The target was a DUF971 family protein from Collimonas, or possibly one domain of it, with this sequence: MKQVDTLSYLRNSNLLEIIRLDGSCLQITGRKLRLACRCGDCCSDRQQDLPPVDAEPAFKVEAVEAVGSYGIRLFFEDGHNRGIYPWSYLEQIGDMDIERRLPI

The starting binder was an antibody Fv with this sequence: VH: QVQLQQPGAEVVKPGASVRLSCKASGYTFTGFSINWVKQRPGQGLEWIGNINPKNGNTNHNEKFKSKATLTADTSSSTAYMQLSSLTSDDSAVYYCARSPTPNGLFKYWGQGTTLTVSS VL: DVQMTQSPASLSVSVGETVTITCRASENVDDPYAWYQQKQGKSPQLLVYASLNLAAGVPSRFSGSGSGTQYSLKINSLQSEDFGSYYCQHWSGSTSTFGSGTKLEIK

Predicted structure:
């Protein structure tokens, strides 16, 4: 895993931006981040085949919090904040083509 | 561990040119841009321009486009700024700072070079 | 070209007070902001992002906010090491612009 140089949330673009130590960049939309959330509630909803959340505030990130050296916690504008995103999972999300739902 | 090393001071005569250096270490030099910033005594920060060391592309604040020439030498991991036709208005501290390419946060700064243009 | 005006230009405050420094752009800006602290005789240091407070080693008493043409840096419960000059920065495409600066002095 390449080390992270800088992590930024670009509020106007609704993008999480990760700059690696070699200068390469990973950008992930707030929508993609929300649809990829692995908290207990999100996992349960997918197991029950419930429709994904479909409201504008649910896709907008209002805050990002570091979780030690492990990854980040995201706070969405709809109050959803239970998801932890390890660095390796953020890389996986960046490679995914998510339009509707992630597999568990 | 990322460092940008600059000479502390330069003294030059009016009308001359000077080349200021910024030696980078601790990261992939071609992965990031180098920015130059001017600060006159007691004054604020003015962005001069930047260079992408990977391809040599430069961008300038229009105020400095004819004053400053930006180059980079990837073999020595060093960025340069040449200032031409020096006047007393060019007396300032000049910082280099690293940003993502093409732009972004100035996370690491050099210590600055104090340029004095004096007869 | 975006112009960045900071207010106040200077401020005298006591340790423990809360201050807000404002940066105003001459036009709407969509790109991220940063705030830098510069102590006398030193180079500027990255302090905070406008909406994200992830700069390494920066205390949680610093926070940024704003959108459009107006952005703010808030410092809760000032400490003695917080005195110095503060600059906002905007970048767009290939250019960067610094605000006019705010000098924060001990009362």
């Amino acid at each position: 895993m390449k080390q992270v140089d800088t992590l930024s949330y670009l509020r106007n673009s609704n993008l999480l931006e990760i700059i690696r130590l070699d200068g390469s960049c990973l950008q992930i939309t707030g929508r993609k981040l929300r649809l990829a959330c692995r908290c207990g509630d999100c996992c349960s909803d997918r197991q029950q085949d419930l429709p994904p959340v479909d409201a504008e505030p649910a896709f907008k990130v209002e805050a990002v919090e570091a979780v030690g050296s492990y990854g980040i916690r995201l706070f969405f504008e709809d109050g959803h904040n239970r998801g932890i995103y390890p660095w390796s999972y953020l890389e996986q999300i960046g490679d995914m083509d998510i339009e509707r739902r992630l597999p568990i | 561990q990322v460092q940008l090393q600059q000479p502390g001071a330069e003294v030059v005569k009016p009308g001359a040119s000077v080349r200021l250096s910024c030696k980078a270490s601790g990261y992939t030099f071609t992965g990031f841009s180098i920015n130059w910033v001017k600060q006159r005594p007691g004054q604020g920060l003015e962005w001069i321009g930047n260079i992408n060391p990977k391809n040599g592309n430069t961008n300038h604040n229009e105020k400095f486009k004819s004053k400053a020439t930006l180059t980079a030498d990837t073999s020595s991991s060093t960025a340069y700024m040449q200032l031409s036709s020096l006047t007393s208005d060019d007396s300032a501290v000049y910082y280099c700072a690293r940003s993502p390419t093409p732009n972004g946060l100035f996370k690491y700064w050099g210590q600055g070079t104090t340029l004095t243009v004096s007869s | 070209d975006v112009q960045m005006t900071q207010s106040p230009a200077s401020l005298s405050v006591s340790v423990g007070e809360t201050v807000t420094i404002t940066c105003r752009a001459s036009e709407n800006v969509d790109d991220p902001y940063a705030w830098y602290q510069q102590k006398q005789g030193k180079s500027p240091q990255l302090l905070v992002y406008a909406s994200l407070n992830l700069a390494a080693g920066v205390p949680s008493r610093f926070s940024g906010s704003g959108s459009g043409t107006q952005y703010s840096l808030k410092i809760n419960s000032l400490q003695s090491e917080d005195f110095g000059s503060y600059y906002c920065q905007h970048w767009s495409g290939s250019t960067s612009t610094f605000g006019s600066g705010t000098k924060l002095e001990i009362k």

The site ran along a strand from D5 to L10 into a helical turn at R11 to S13, and took in a second stretch from E17 to G23. Below, binder residues carry the prefix HC (heavy chain) or LC (light chain), and unprefixed residues belong to the target. Numbering is sequential along each chain and follows no antibody scheme. Every structure and binding outcome here was computed, and nothing was measured.

At the start, HC F32 lay against D5, I19, L21 and G23, with HC T28 on D22 and HC P100 on I19. HC R98 formed a salt bridge with D5, whose backbone was hydrogen-bonded to HC K107. LC Y49, LC S51, LC L52 and LC L54 lined the strand from T6 to Y9, and LC D30 rested on N12. Each candidate was made from the best design so far, called the parent sequence, and compared with it.

## Candidate 1: HC N103R

When the HC N103R variant was set against the parent sequence, its predicted binding was indistinguishable. The asparagine in CDR-H3 had made no lasting contact, whereas the longer, positively charged arginine formed a salt bridge with E17. LC L52 also picked up a contact with A63. An exposed ion pair can cost as much in lost hydration and flexibility as it returns, which may explain the lack of gain. The mutation was not kept.

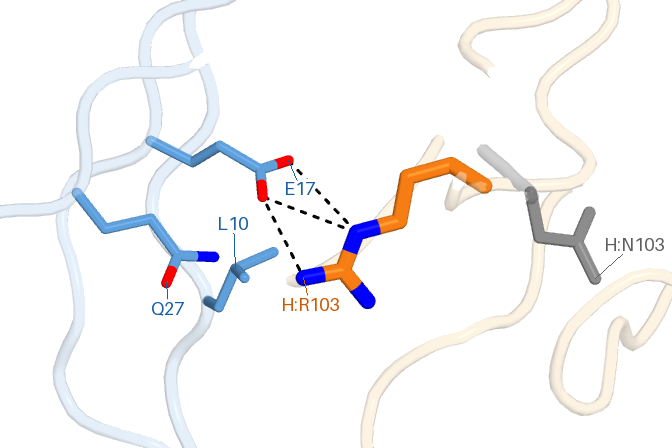
HC N103R near L10, E17 and Q27, with the old side chain in gray, the new one in orange and target residues in blue. In every panel, a dashed line is a polar contact in that particular model; the description keeps to bonds found in a majority of the models.

## Candidate 2: HC F32Y + LC D30Y + LC L54I

Modeling suggested that, upon HC F32Y + LC D30Y + LC L54I, the binder lost much of its affinity. The complex could not be placed reliably, so the new contacts were unknown. Tyrosine added a hydroxyl to the CDR-H1 ring that had sat against I19 and L21, where a polar group might lack room or a partner. The other mutations put a bulky ring in place of the aspartate beside N12 and reshaped the side chain on L7. No single one could be blamed, and all were discarded.

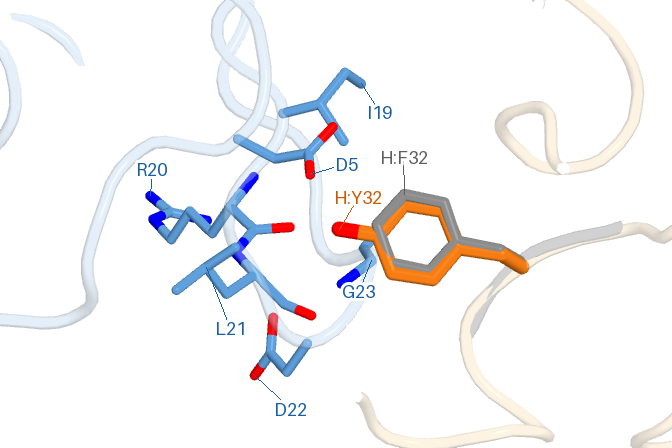
HC F32Y, laid onto the parent's pose, near D5, I19, L21 and G23.

## Candidate 3: HC F32Y + LC Y49H + LC L54F

The affinity of the HC F32Y + LC Y49H + LC L54F variant was estimated to be far lower than that of the parent sequence. Again no dependable pose emerged. Histidine offered a smaller, more polar ring than the framework tyrosine that had covered T6 and S8, while phenylalanine added bulk where leucine had met L7. Sharing HC F32Y with the previous candidate made that mutation a suspect, though it was never tested alone. The starting design remained the parent.

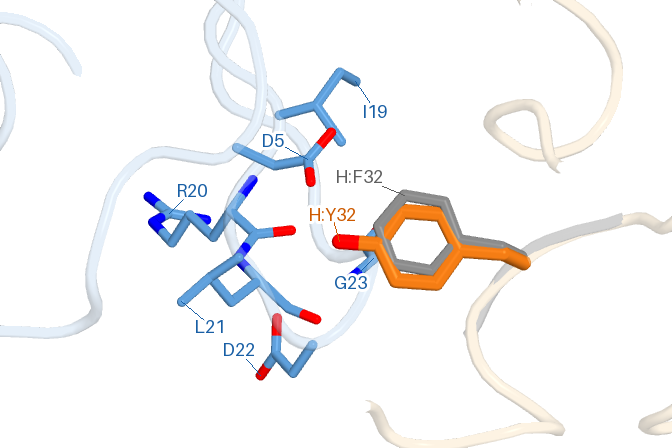
HC F32Y, superimposed on the parent's pose, with D5, I19, L21 and G23 among the surrounding residues.

## Candidate 4: LC D30S

For LC D30S, the prediction was essentially no change in binding. The CDR-L1 aspartate had leaned on N12, and the serine hydrogen-bonded to that residue through its own backbone. Such a bond needs no particular side chain, and the acidic group appeared dispensable here. The mutation was not adopted.

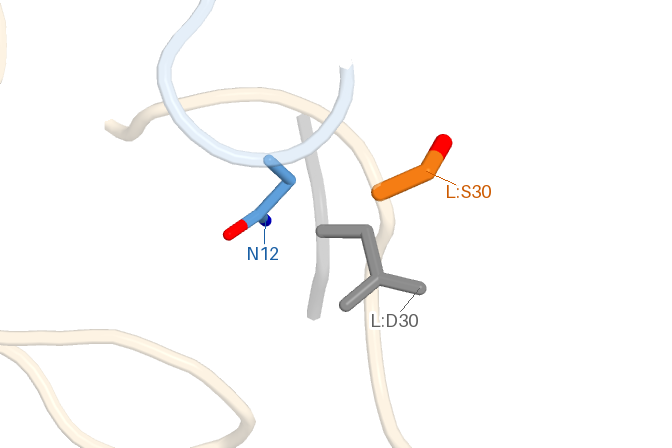
LC D30S beside N12.

## Candidate 5: HC L105P

Against the target, the HC L105P form was predicted to perform far worse than the parent sequence. The leucine had only grazed T6 and S8, yet its replacement left the complex without a trustworthy pose. Losing so light a contact hardly explained this. Proline restricts the backbone and removes an amide hydrogen, so it may have distorted CDR-H3. It was rejected.

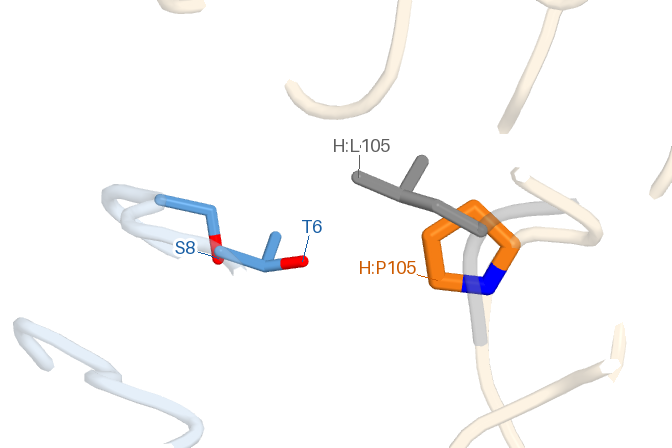
HC L105P next to T6 and S8.

## Candidate 6: HC R98K

The HC R98K variant's predicted engagement with the target faded sharply. The arginine at the base of CDR-H3 had paired with D5, and with lysine the binder found no convincing placement. Since this lone mutation preserved the charge, charge was evidently not enough. Arginine's longer reach and flat guanidinium group may have been needed to hold the carboxylate or to support the loop. HC R98 was retained.

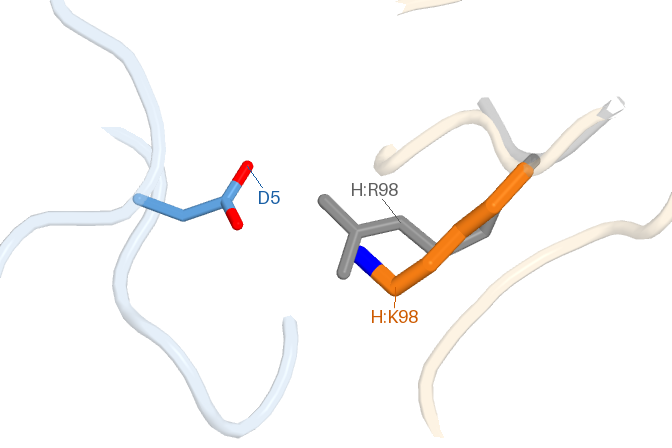
HC R98K, laid onto the parent's pose, beside D5.

## Candidate 7: HC P102H + HC N103R + LC S51D

Set against the parent sequence, the HC P102H + HC N103R + LC S51D variant showed superior predicted binding. Neither of the old CDR-H3 residues had held a stable contact. Now HC H102 hydrogen-bonded to E17 and lay against both E17 and I19, while HC R103 formed a salt bridge with E17. In CDR-L2, LC S51 had bonded to the backbone of Y9, and its replacement, LC D51, paired instead with R11.

The binder thus answered an acidic and a basic target residue with opposite charges. HC N103R had been neutral alone, so the gain presumably required at least one of its companions. This candidate became the parent sequence.

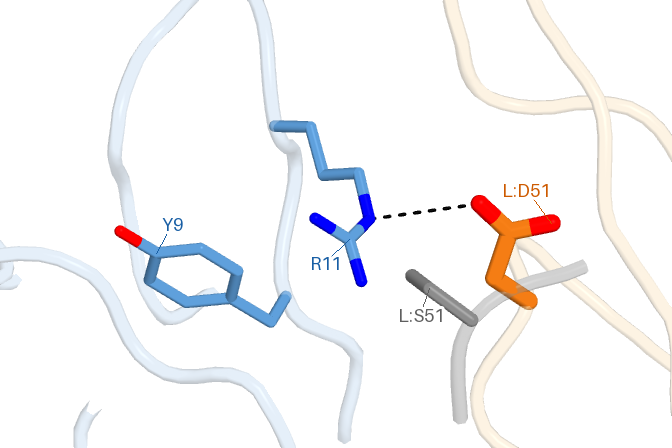
LC S51D with Y9 and R11.

## Candidate 8: HC G31S + LC D30H + LC Y49T

Modeling indicated a large loss of affinity upon HC G31S + LC D30H + LC Y49T, with no reliable pose to inspect. The CDR-H1 glycine had skimmed D22 and G23, where even a small side chain might intrude, and LC D30 had only brushed N12 in this parent. Threonine removed the broad aromatic surface that LC Y49 had laid on T6 and S8. That was a plausible cause, but the effects could not be separated, and none of the mutations was kept.

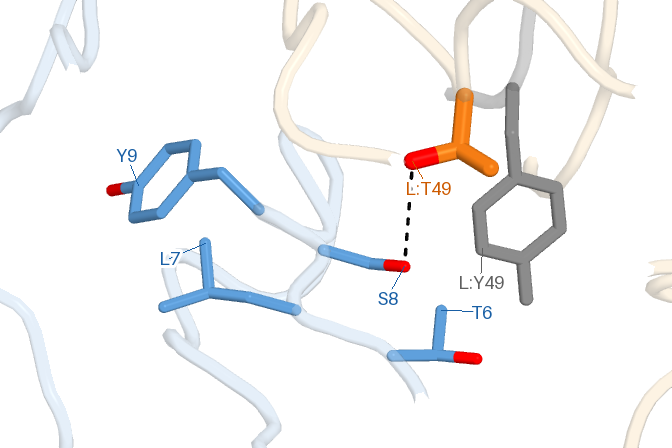
LC Y49T alongside T6, L7, S8 and Y9.

## Candidate 9: HC P100Q

The HC P100Q variant's affinity was estimated to be far below that of the parent sequence. Glutamine rested on I19 just as proline had, so the contacts did not account for the drop. One possibility was that a polar amide made a poor neighbor for the hydrocarbon side chain of I19. The parent was unchanged.

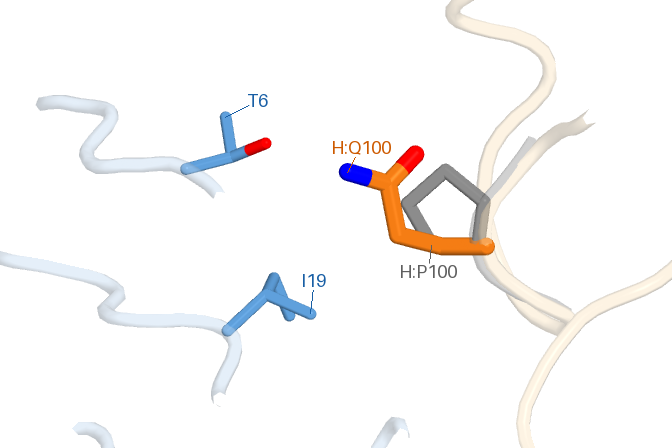
HC P100Q near T6 and I19.

## Candidate 10: HC R103H

In short, HC R103H likely weakened binding. The salt bridge to E17 became a hydrogen bond, and a new contact between LC L52 and E62 did not make up the difference. Histidine is shorter than arginine and mostly uncharged at neutral pH, so it was probably a weaker partner for the glutamate. Arginine stayed, apparently mattering more in this parent than it had in the starting design.

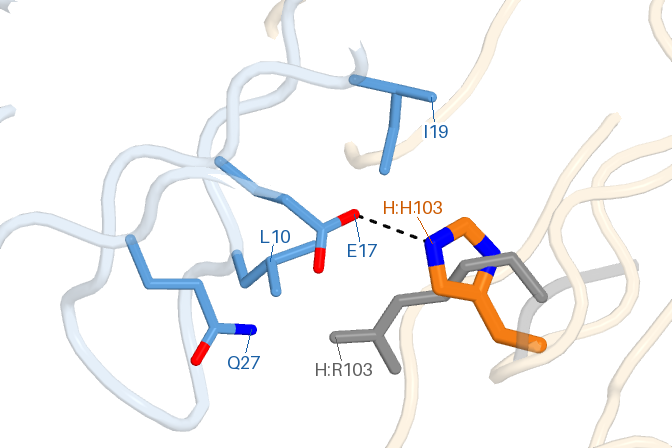
HC R103H among L10, E17, I19 and Q27.

## Candidate 11: HC Y108Q + LC D51G + LC L52A

The HC Y108Q + LC D51G + LC L52A form was computed to perform worse than the parent sequence. None of the new residues kept a persistent contact. LC D51G removed the salt bridge with R11, LC L52A gave up the packing on Y9, and HC Y108Q lost a glancing contact with D5. Although HC R103 now touched L10, trimming CDR-L2 probably cost more than that returned. The set was discarded.

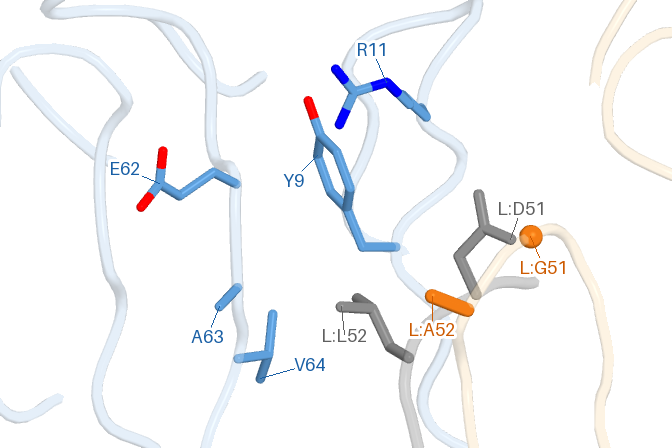
LC L52A and LC D51G near Y9, R11, E62, A63 and V64.

## Candidate 12: HC L105K + LC D31E + LC L54I

Engagement with the target likely held steady in the HC L105K + LC D31E + LC L54I variant. HC L105 had packed against T6, and the lysine hydrogen-bonded to both T6 and S8. LC I54 preserved the leucine's contacts with L7 and V64 and also reached S8.

LC D31, however, had nestled against L10 and N12, bonding to N12 and to the backbone of R11 and N12. The longer glutamate held none of these contacts, and the salt bridge from LC D51 to R11 also vanished. Gains and losses may have canceled, and the parent was retained.

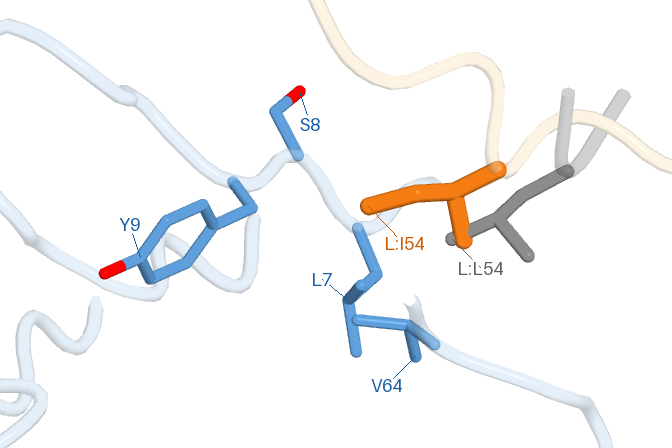
LC L54I beside L7, S8, Y9 and V64.

## Candidate 13: LC P32D

Compared with the parent sequence, the LC P32D variant was predicted to bind better. The CDR-L1 proline had rested on L10, whereas the aspartate made no lasting contact. Elsewhere, HC R103 gained a hydrogen bond to S8. The benefit therefore seemed indirect, perhaps because releasing the proline let the neighboring loops settle differently. This candidate became the new parent.

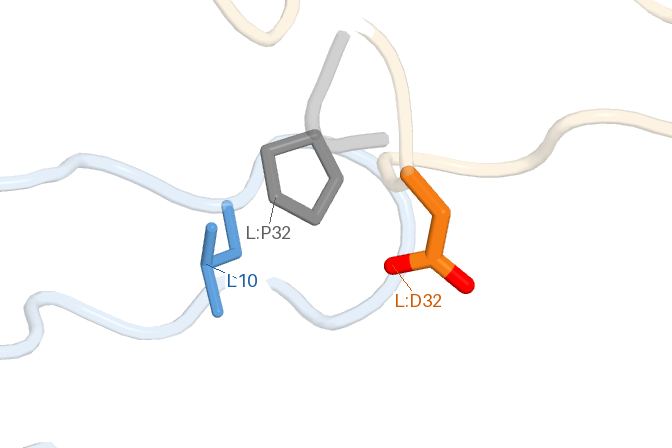
LC P32D next to L10.

## Candidate 14: HC R103A + HC Y108A + LC D31G

Modeling suggested that the binder lost affinity upon HC R103A + HC Y108A + LC D31G. Alanine could sustain neither the bonds of HC R103 to E17 and S8 nor the faint contact of HC Y108 with D5. LC D31 had bonded to the backbone from R11 to S13, as a short carboxylate often does at a helical turn, while glycine merely brushed N12. Removing these polar anchors together was the likely cause, though their shares were unknown. The mutations were dropped.

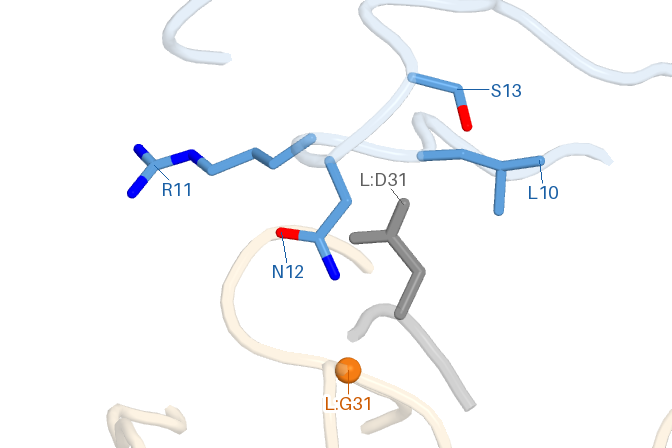
LC D31G near L10, R11, N12 and S13.

## Candidate 15: HC P100I + HC T101G + LC D30S

The affinity of the HC P100I + HC T101G + LC D30S variant was estimated to be higher than that of the parent sequence. HC I100 touched I19 more lightly than the proline had, and HC G101 just reached I19, where the threonine had made no stable contact. LC S30 kept the backbone hydrogen bond to N12 that the aspartate made in this parent.

The larger changes lay elsewhere. HC H102 let go of E17 and I19, HC K107 gained a salt bridge with D5 and a hydrogen bond to T6, and LC Y49 came to rest on L10. Because LC D30S had earlier been neutral, a repositioning of CDR-H3 was a reasonable but unproven explanation. Unlike glutamine, isoleucine also kept the position beside I19 nonpolar. All three mutations were carried forward.

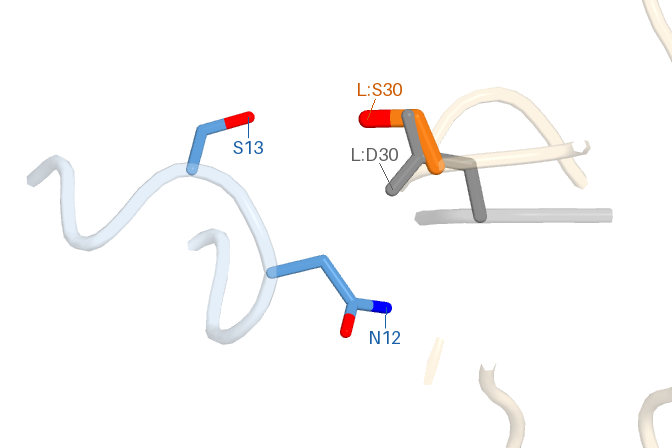
LC D30S with N12 and S13.

## Candidate 16: HC T28N + HC R98E + HC G101F

The verdict on HC T28N + HC R98E + HC G101F was much weaker predicted binding, and no credible pose was obtained. HC R98E replaced the salt-bridge partner of D5 with a like charge, which would be expected to repel it. HC G101F put a large ring where glycine had just reached I19. HC T28N altered a residue that had lain on D22 and made a main-chain hydrogen bond with L21. Given the result with HC R98K, the charge reversal was the leading suspect, though it was not isolated. The parent stood.

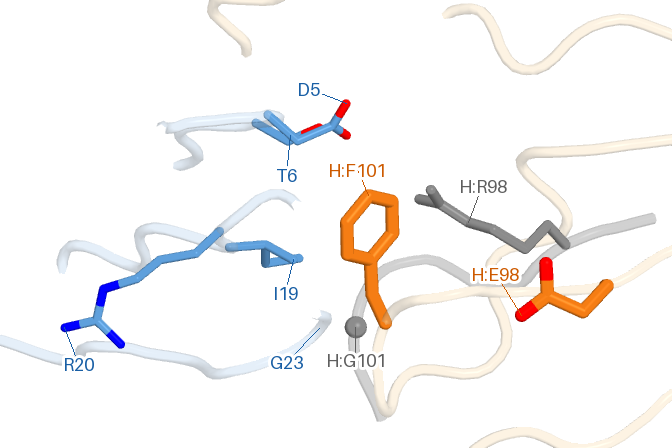
HC G101F and HC R98E near D5, T6, I19, R20 and G23.

## What the predictions favored

The best design was candidate 15, with this sequence: VH: QVQLQQPGAEVVKPGASVRLSCKASGYTFTGFSINWVKQRPGQGLEWIGNINPKNGNTNHNEKFKSKATLTADTSSSTAYMQLSSLTSDDSAVYYCARSIGHRGLFKYWGQGTTLTVSS VL: DVQMTQSPASLSVSVGETVTITCRASENVSDDYAWYQQKQGKSPQLLVYADLNLAAGVPSRFSGSGSGTQYSLKINSLQSEDFGSYYCQHWSGSTSTFGSGTKLEIK

It carried HC P100I + HC T101G + HC P102H + HC N103R and LC D30S + LC P32D + LC S51D. Its predicted binding was far better than that of the starting design, although the modeled interface was only moderately certain.

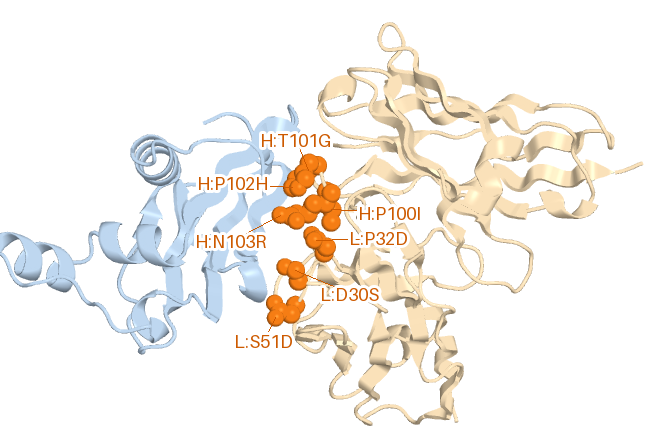
The whole final complex, with the target in pale blue, the binder in pale orange and the side chains that differ from the start as orange spheres.

The predictions favored complementary charges for three target residues. D5 was held by HC R98, where arginine specifically was preferred, with support from HC K107. E17 paired with HC R103, and R11 with LC D51. At the helical turn, the short carboxylate of LC D31 bonded to the backbone from R11 to S13, while a small residue sufficed at LC position 30.

Between these anchors, the models favored aromatic and nonpolar surfaces: HC F32 on I19, L21 and G23, LC L52 on Y9 and R11, and LC Y49 on S8 and L10, with a hydrogen bond to E17. HC T28 and LC N53 added bonds to the backbones of L21 and Y9, respectively. Aspartate was preferred to proline at LC position 32, despite making no lasting contact.

The clearest changes to avoid, each predicted to be harmful alone, were HC R98K, HC P100Q, HC R103H and HC L105P. Replacing HC F32 or LC Y49, or stripping the side chains of LC D31, LC D51 and LC L52, also looked unfavorable, but that evidence came only from combined mutations.